# Designing a nanobody against NADH dehydrogenase assembly factor 3

The target is NADH dehydrogenase [ubiquinone] 1 alpha subcomplex assembly factor 3, from Pseudomonadota.

Target sequence, possibly one domain of the protein: MELTQEINSDRPMIQSYDASGVTVSGRLFAESFILMPHDTYPQIWAIEKFQDISTDVLDALFCTPWEALLLGTGSEHHLPGPDLLKLMARRNRTIDFMPSRSACATFNLLSMDRREVATAVILPLGH

Starting nanobody, numbered sequentially along the chain: QVQLQESGGGLVQAGGSLRLSCAASGNIFINYVMGWYRQAPGKEREFVAAINYHGSTNYADSVKGRFTISRDNAKNTVYLQMNSLKPEDTAVYYCASVFAAYWGQGTQVTVSS

All structures and effects on binding here are computed predictions, not measurements.

## Candidate 1: Y32A

What happens when Tyr32, in the nanobody's CDR1 loop, shrinks to alanine?

Prediction: Binding is about unchanged. The starting design has no reliable pose on the target, so the tyrosine has no contacts to compare. Ala32 only grazes the target's Gln43, and the starting sequence remains the best design so far.

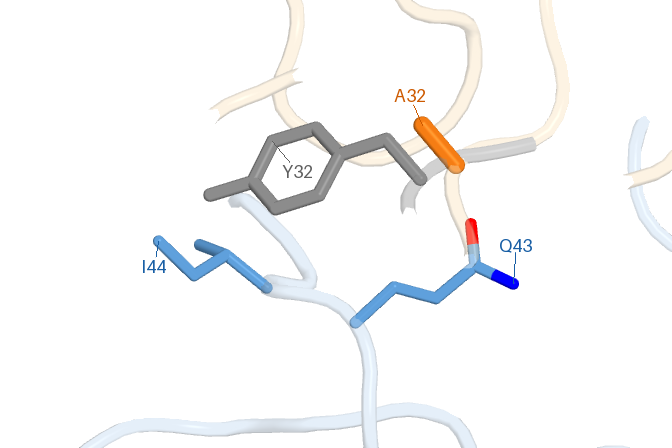
Y32A near the target's Gln43 and Ile44, with the old side chain gray, the new one orange and target residues blue. Throughout, dashed lines are the polar contacts of just the one model drawn; the text goes by what most predictions agree on, which may be fewer bonds.

## Candidate 2: F99V

Can valine stand in for Phe99 in CDR3?

Prediction: F99V comes out behind. Neither version settles into a trustworthy pose. Valine keeps the position hydrophobic but offers less surface, which may be the cost.

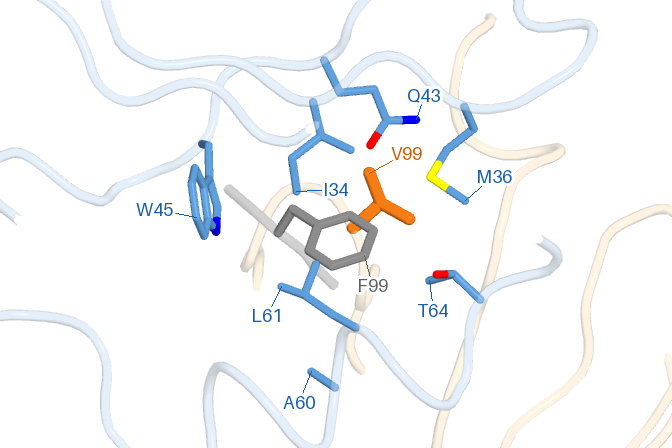
F99V with the target's Ile34, Met36, Gln43, Trp45, Ala60, Leu61 and Thr64.

## Candidate 3: A100L

What does a larger hydrophobic side chain do at CDR3 position 100?

Prediction: A100L is expected to impair binding. Leucine adds bulk next to the nanobody's Phe99, but placement stays uncertain and no contact explains the loss.

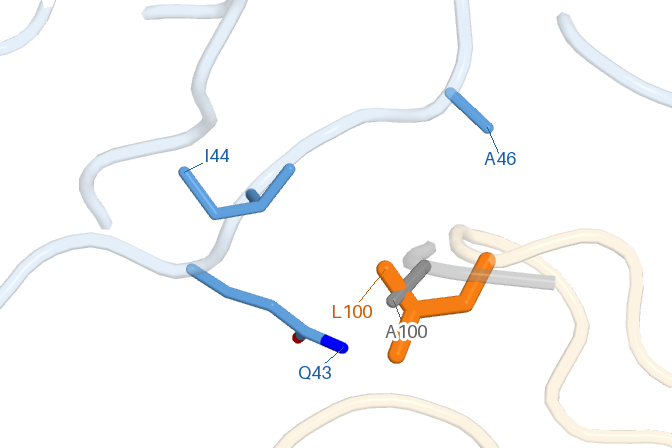
A100L with the target's Gln43, Ile44 and Ala46.

## Candidate 4: F29L, V33G and H54Y

How do two smaller CDR1 residues combine with a tyrosine in CDR2?

Prediction: This candidate is expected to bind more weakly. Two hydrophobic side chains shrink or vanish while a larger ring replaces histidine. No dependable pose emerges, and the blame cannot be assigned to any one mutation.

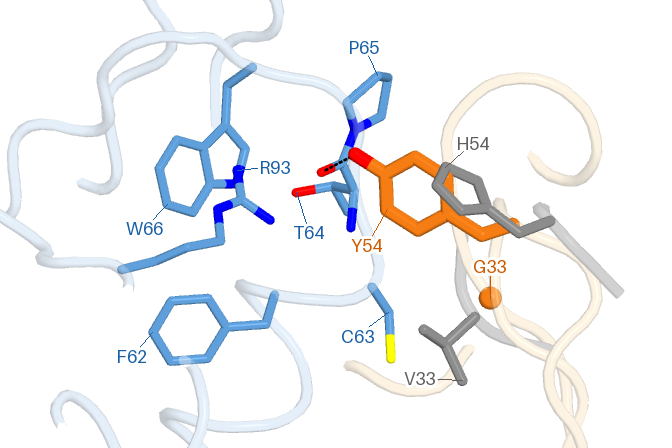
H54Y and V33G, with the old binder laid onto the new pose, near target residues Phe62 through Trp66 and Arg93.

## Candidate 5: F29A, A50S and F99D

What if CDR1 loses a phenylalanine, CDR2 gains a hydroxyl and CDR3 takes on a negative charge?

Prediction: The combination comes out behind, again without a settled pose. Aspartate is costly to bury, so F99D is a plausible suspect, but either accompanying mutation could contribute.

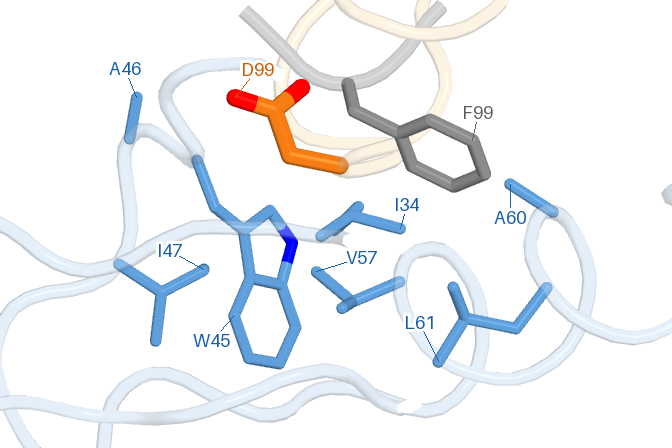
F99D with target residues including Ile34, Trp45, Ile47, Ala60 and Leu61.

## Candidate 6: V98A

How does trimming Val98 in CDR3 affect the design?

Prediction: The alanine version is expected to bind more weakly. Removing valine's branches could cost packing or loop support, though the uncertain poses cannot tell us which.

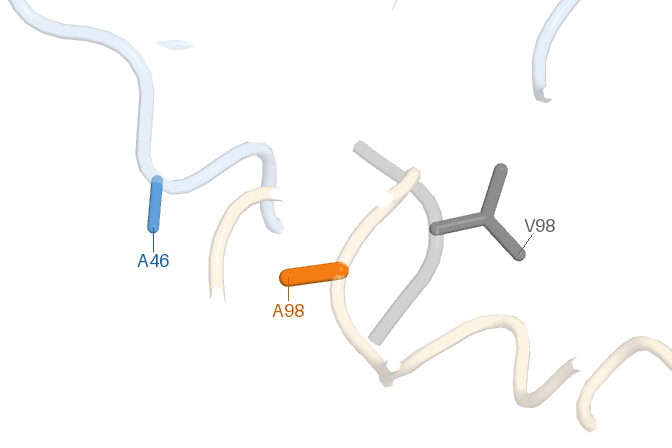
V98A near the target's Ala46, with the old binder laid onto the new pose.

## Candidate 7: F99S

What about a small, polar residue at CDR3 position 99?

Prediction: F99S is expected to impair binding, and its placement is unresolved. Valine and serine have each now fallen behind phenylalanine, suggesting that the large hydrophobic ring is useful. The starting sequence is still the best design so far.

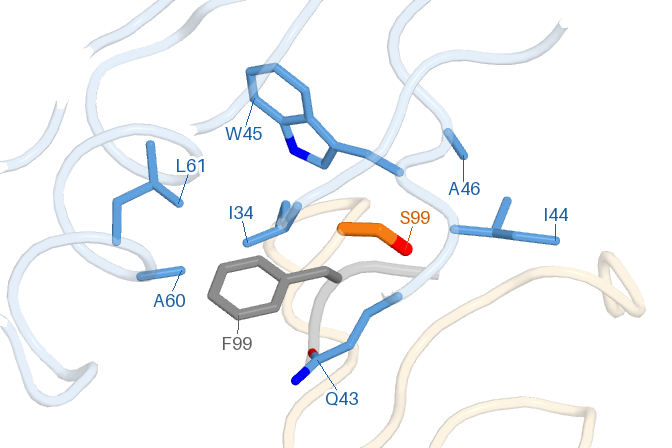
F99S with target residues including Ile34, Gln43, Trp45, Ala60 and Leu61.

## Candidate 8: V33I

Does one extra carbon at CDR1 position 33 make a difference?

Prediction: V33I comes out about level. Isoleucine preserves valine's branched, hydrophobic character and leaves the pose just as uncertain. The design keeps valine.

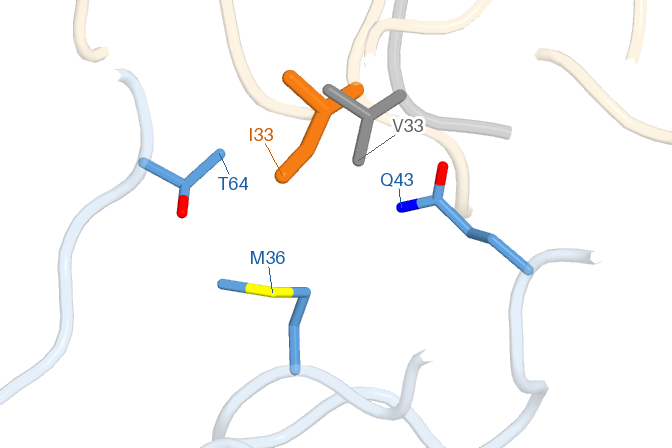
V33I with the target's Met36, Gln43 and Thr64.

## Candidate 9: N58L

What follows when Asn58 in CDR2 becomes leucine?

Prediction: Binding hardly changes. A hydrogen-bonding amide gives way to a hydrocarbon of similar size, but neither version has a reliable pose in which to judge that trade. Asparagine stays.

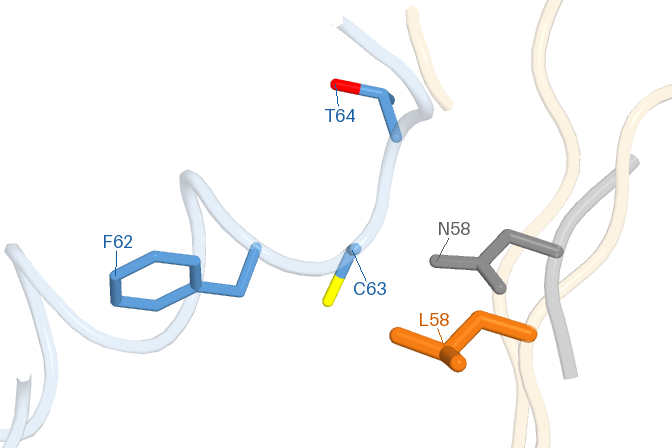
N58L with the target's Phe62, Cys63 and Thr64.

## Candidate 10: H54F

How does phenylalanine compare with histidine at CDR2 position 54?

Prediction: The two come out roughly even. Phe54 makes no consistent contact with the target, so its more hydrophobic ring seems to find nothing to rest against. The mutation is not kept.

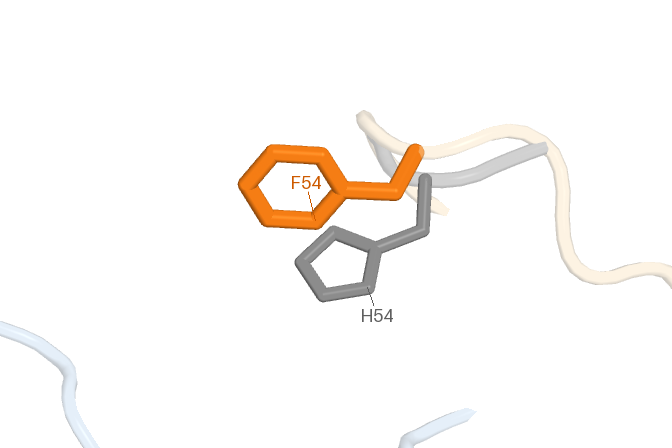
H54F, with the old binder laid onto the new pose and no target residue close enough to draw.

## Candidate 11: H54G, S56G and A100T

What do two glycines in CDR2 do alongside a threonine in CDR3?

Prediction: This candidate comes out far ahead and becomes the best design so far, carrying all three mutations forward.

Where the starting design had no dependable pose, the backbone of the nanobody's Gly54 now hydrogen-bonds to the target's Asp39. Gly56 brushes the target's Pro65, and Thr100 lightly touches its Ile44. Glycine allows backbone shapes that other residues resist, so CDR2 may now fit more closely. That is an inference, and none of the three mutations can be credited alone.

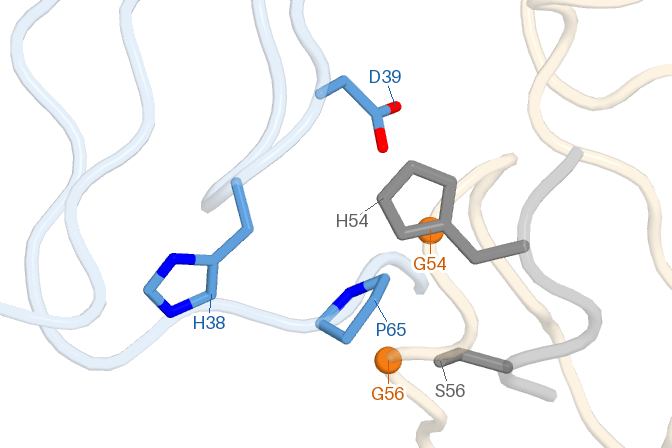
H54G and S56G with the target's His38, Asp39 and Pro65.

## Candidate 12: N31Y

What happens when a tyrosine replaces Asn31 in CDR1?

Prediction: N31Y is expected to bind far more weakly and is dropped. In the best design so far, Asn31 hydrogen-bonds to the backbone of the target's Tyr41 and Pro42 and rests against its Gln43. With tyrosine, the pose becomes unreliable. A compact amide suits exposed backbone, and a bulky ring probably cannot reproduce that close fit.

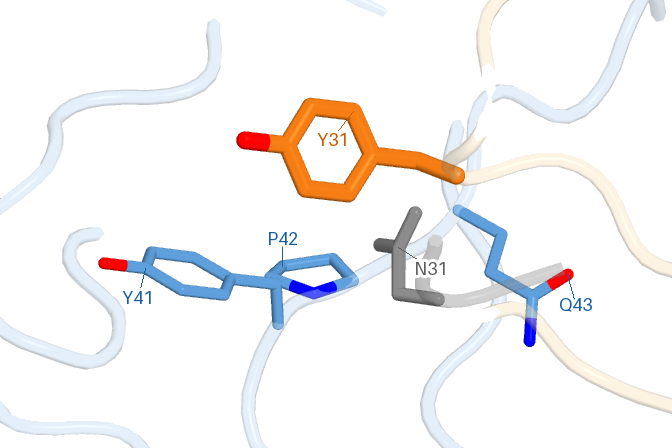
N31Y with the target's Tyr41, Pro42 and Gln43.

## Candidate 13: Y53S

How does the design respond to serine in place of Tyr53 in CDR2?

Prediction: Y53S falls far behind, so tyrosine stays. Tyr53 hydrogen-bonds through its backbone to the target's Asp39, and Ser53 also bonds to that aspartate. The larger change is next door: the nanobody's Asn52 loses its hydrogen bond to the backbone of the target's Pro37 and its packing against Asp39 and Pro65.

The nanobody's Phe99 gains contact with the target's Met36, evidently too little to compensate. The tyrosine ring may help hold CDR2 in shape even though its own bond to the target uses only backbone.

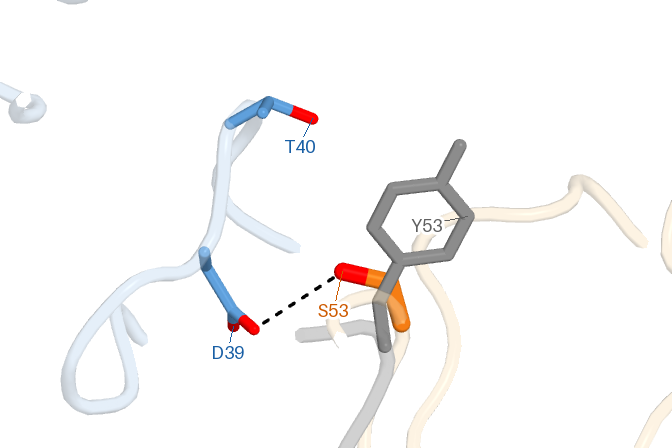
Y53S with the target's Asp39 and Thr40.

## Candidate 14: N52S

What does shortening CDR2's Asn52 to serine do?

Prediction: N52S is expected to improve binding and joins the best design so far. Asn52 lies against the target's Met36, Asp39 and Pro65 and hydrogen-bonds to the backbone of Pro37. Serine retains only the Met36 contact, and the nanobody's Tyr53 also loses its backbone bond to Asp39.

These losses do not explain the gain. Perhaps a smaller side chain sits more comfortably beside the target's methionine.

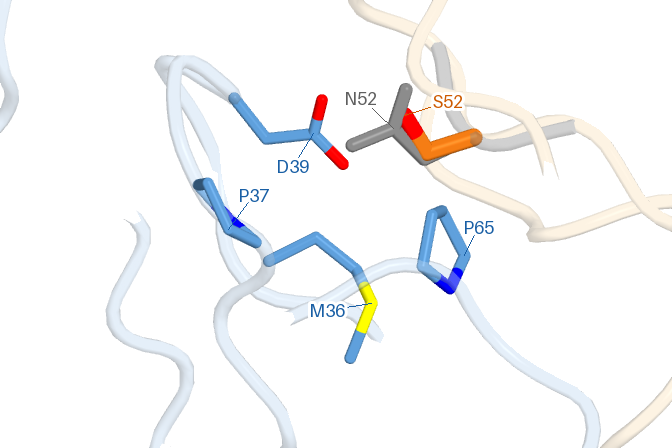
N52S with the target's Met36, Pro37, Asp39 and Pro65.

## Candidate 15: Y32F

Does the hydroxyl of Tyr32 in CDR1 matter?

Prediction: Y32F leaves binding essentially unchanged and is not adopted. Both rings lean on the target's Gln43, suggesting that the hydroxyl adds little. The nanobody's Asn31 stops packing against the target's Tyr41, with no clear penalty.

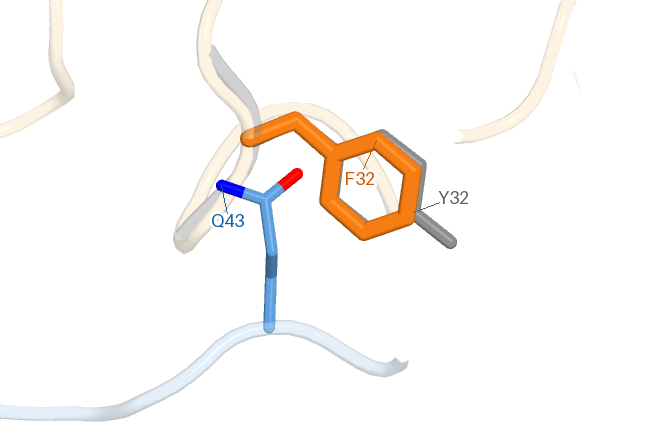
Y32F with the target's Gln43.

## Candidate 16: N31L

Can leucine fill the place of Asn31 in CDR1?

Prediction: N31L is expected to impair binding, and asparagine is retained. Here Asn31 sits against the target's Tyr41 and Pro42 and hydrogen-bonds to the Pro42 backbone. Leucine keeps only the Tyr41 contact. It is close to asparagine in size but its side chain cannot form hydrogen bonds, which points to polarity as part of the fit.

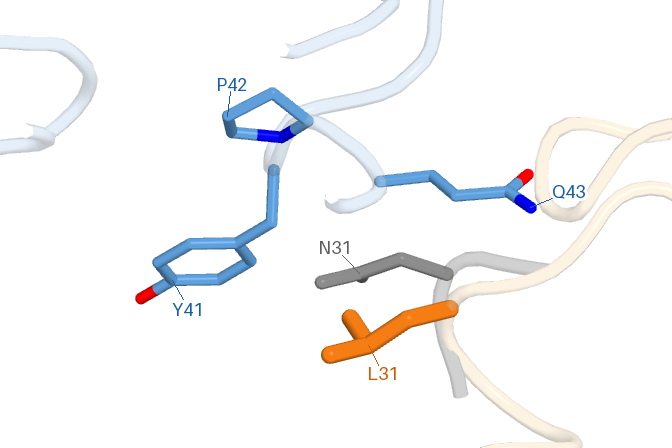
N31L with the target's Tyr41, Pro42 and Gln43.

## Candidate 17: S52G

What if CDR2 position 52 loses its side chain altogether?

Prediction: S52G comes out far behind, so serine remains. Ser52 rests on the target's Met36, whereas Gly52 merely skims its Cys63, and the whole pose shifts.

The nanobody's Asn31 loses contact with the target's Tyr41, and its Val33 loses both the packing on Met36 and a backbone hydrogen bond to Gln43. In exchange, the nanobody's Tyr37 and Asn58 hydrogen-bond to the target's Asp56 and Asp59, respectively, and its Phe99 meets the target's Trp45. Those new contacts do not make up the difference. Position 52 seems to need a small side chain to keep the interface aligned.

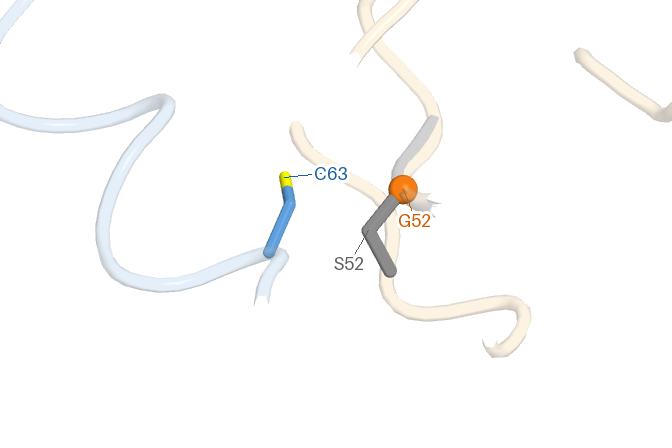
S52G near the target's Cys63, with the old binder laid onto the new pose.

## Candidate 18: Y32A

How does alanine at CDR1 position 32 fare now that CDR2 and CDR3 have changed?

Prediction: Y32A comes out ahead and is carried into the best design so far. Tyrosine's packing against the target's Gln43 dwindles to a faint touch, so direct contact does not account for the gain. Removing the ring may let neighboring residues settle better.

The same mutation made little difference in the starting design. A mutation's value can depend on the rest of the sequence, perhaps here because there is now a defined pose to refine.

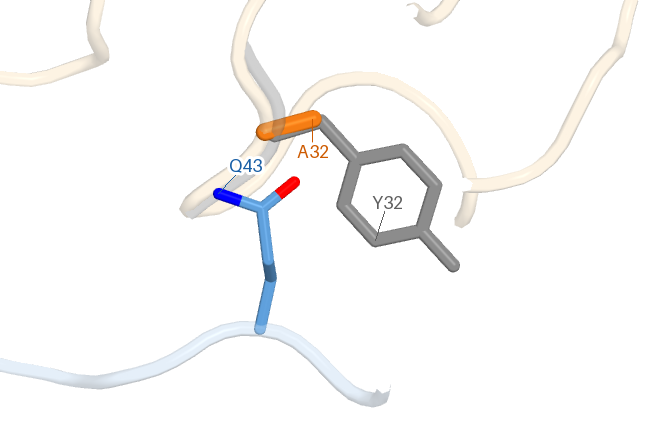
Y32A with the target's Gln43.

## Candidate 19: N31L

What does leucine do at CDR1 position 31 with Ala32 beside it?

Prediction: This candidate is expected to bind more weakly, and Asn31 stays. In this background, Asn31 uses its own backbone to hydrogen-bond to the target's Gln43. Leu31 packs against the target's Tyr41 and lacks that bond. Since leucine has the same backbone atoms, the loss probably reflects a change in how the loop sits.

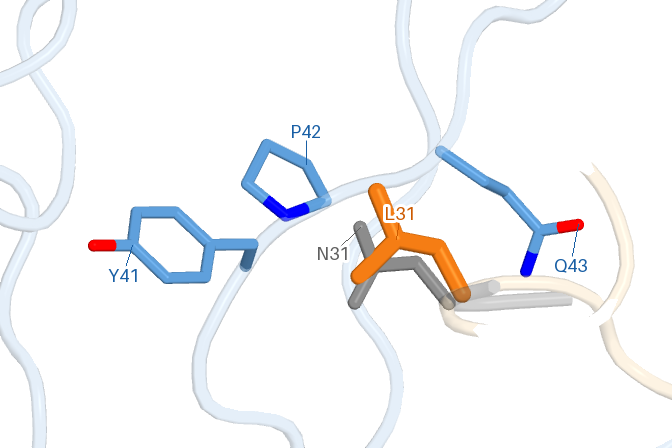
N31L with the target's Tyr41, Pro42 and Gln43.

## The final design: Y32A, N52S, H54G, S56G and A100T

Candidate 18 is the best design overall. It comes out far ahead of the start in the prediction, and its modelled interface is confident.

Final sequence: QVQLQESGGGLVQAGGSLRLSCAASGNIFINAVMGWYRQAPGKEREFVAAISYGGGTNYADSVKGRFTISRDNAKNTVYLQMNSLKPEDTAVYYCASVFTAYWGQGTQVTVSS

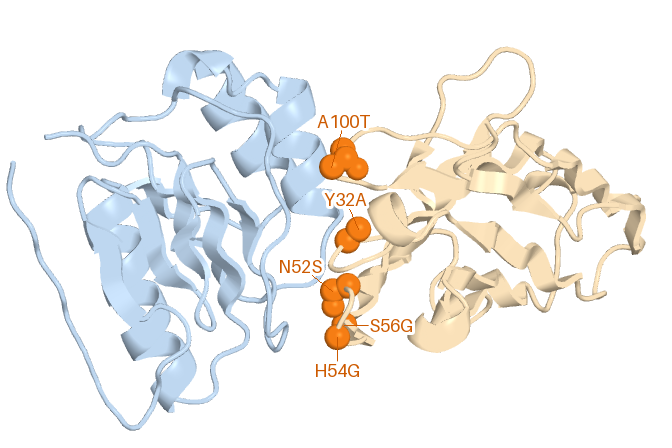
The final complex, with the target pale blue, the nanobody pale orange and side chains that differ from the start as orange spheres.

## What this target wants from a binder

The predictions favor a hydrophobic center supplied by CDR3. The nanobody's Phe99 packs against the target's Ile34, Met36, Gln43, Ala60, Leu61 and Thr64, while Val98 lies against Ala60 and Thr64. In CDR1, Val33 covers the target's Met36 and Thr64, and the framework's Phe47 rests on its Cys63. A large aromatic residue looks preferable at 99 and branched hydrophobic ones at 98 and 33, although those substitutions were tested only before a reliable pose appeared.

Around that center, the predictions favor compact residues and hydrogen bonds involving backbone. The nanobody's Asn31 and Val33 bond through their backbones to the target's Gln43, and Gly54 does so to its Asp39. Asn58 bonds to the backbone of the target's Phe62 and Cys63 and packs on Cys63 and Pro65. Serine is the preferred residue tried at 52, against the target's Met36, with tyrosine at 53 and alanine at 32. Gly54, Gly56 and Thr100 are supported only as a set.

The predictions argue against leucine or tyrosine at 31, glycine at 52, serine at 53, leucine at 100, and smaller side chains at 98 or 99. They also show that fit can matter more than added contact: both N52S and Y32A give up contacts and are predicted to bind more tightly.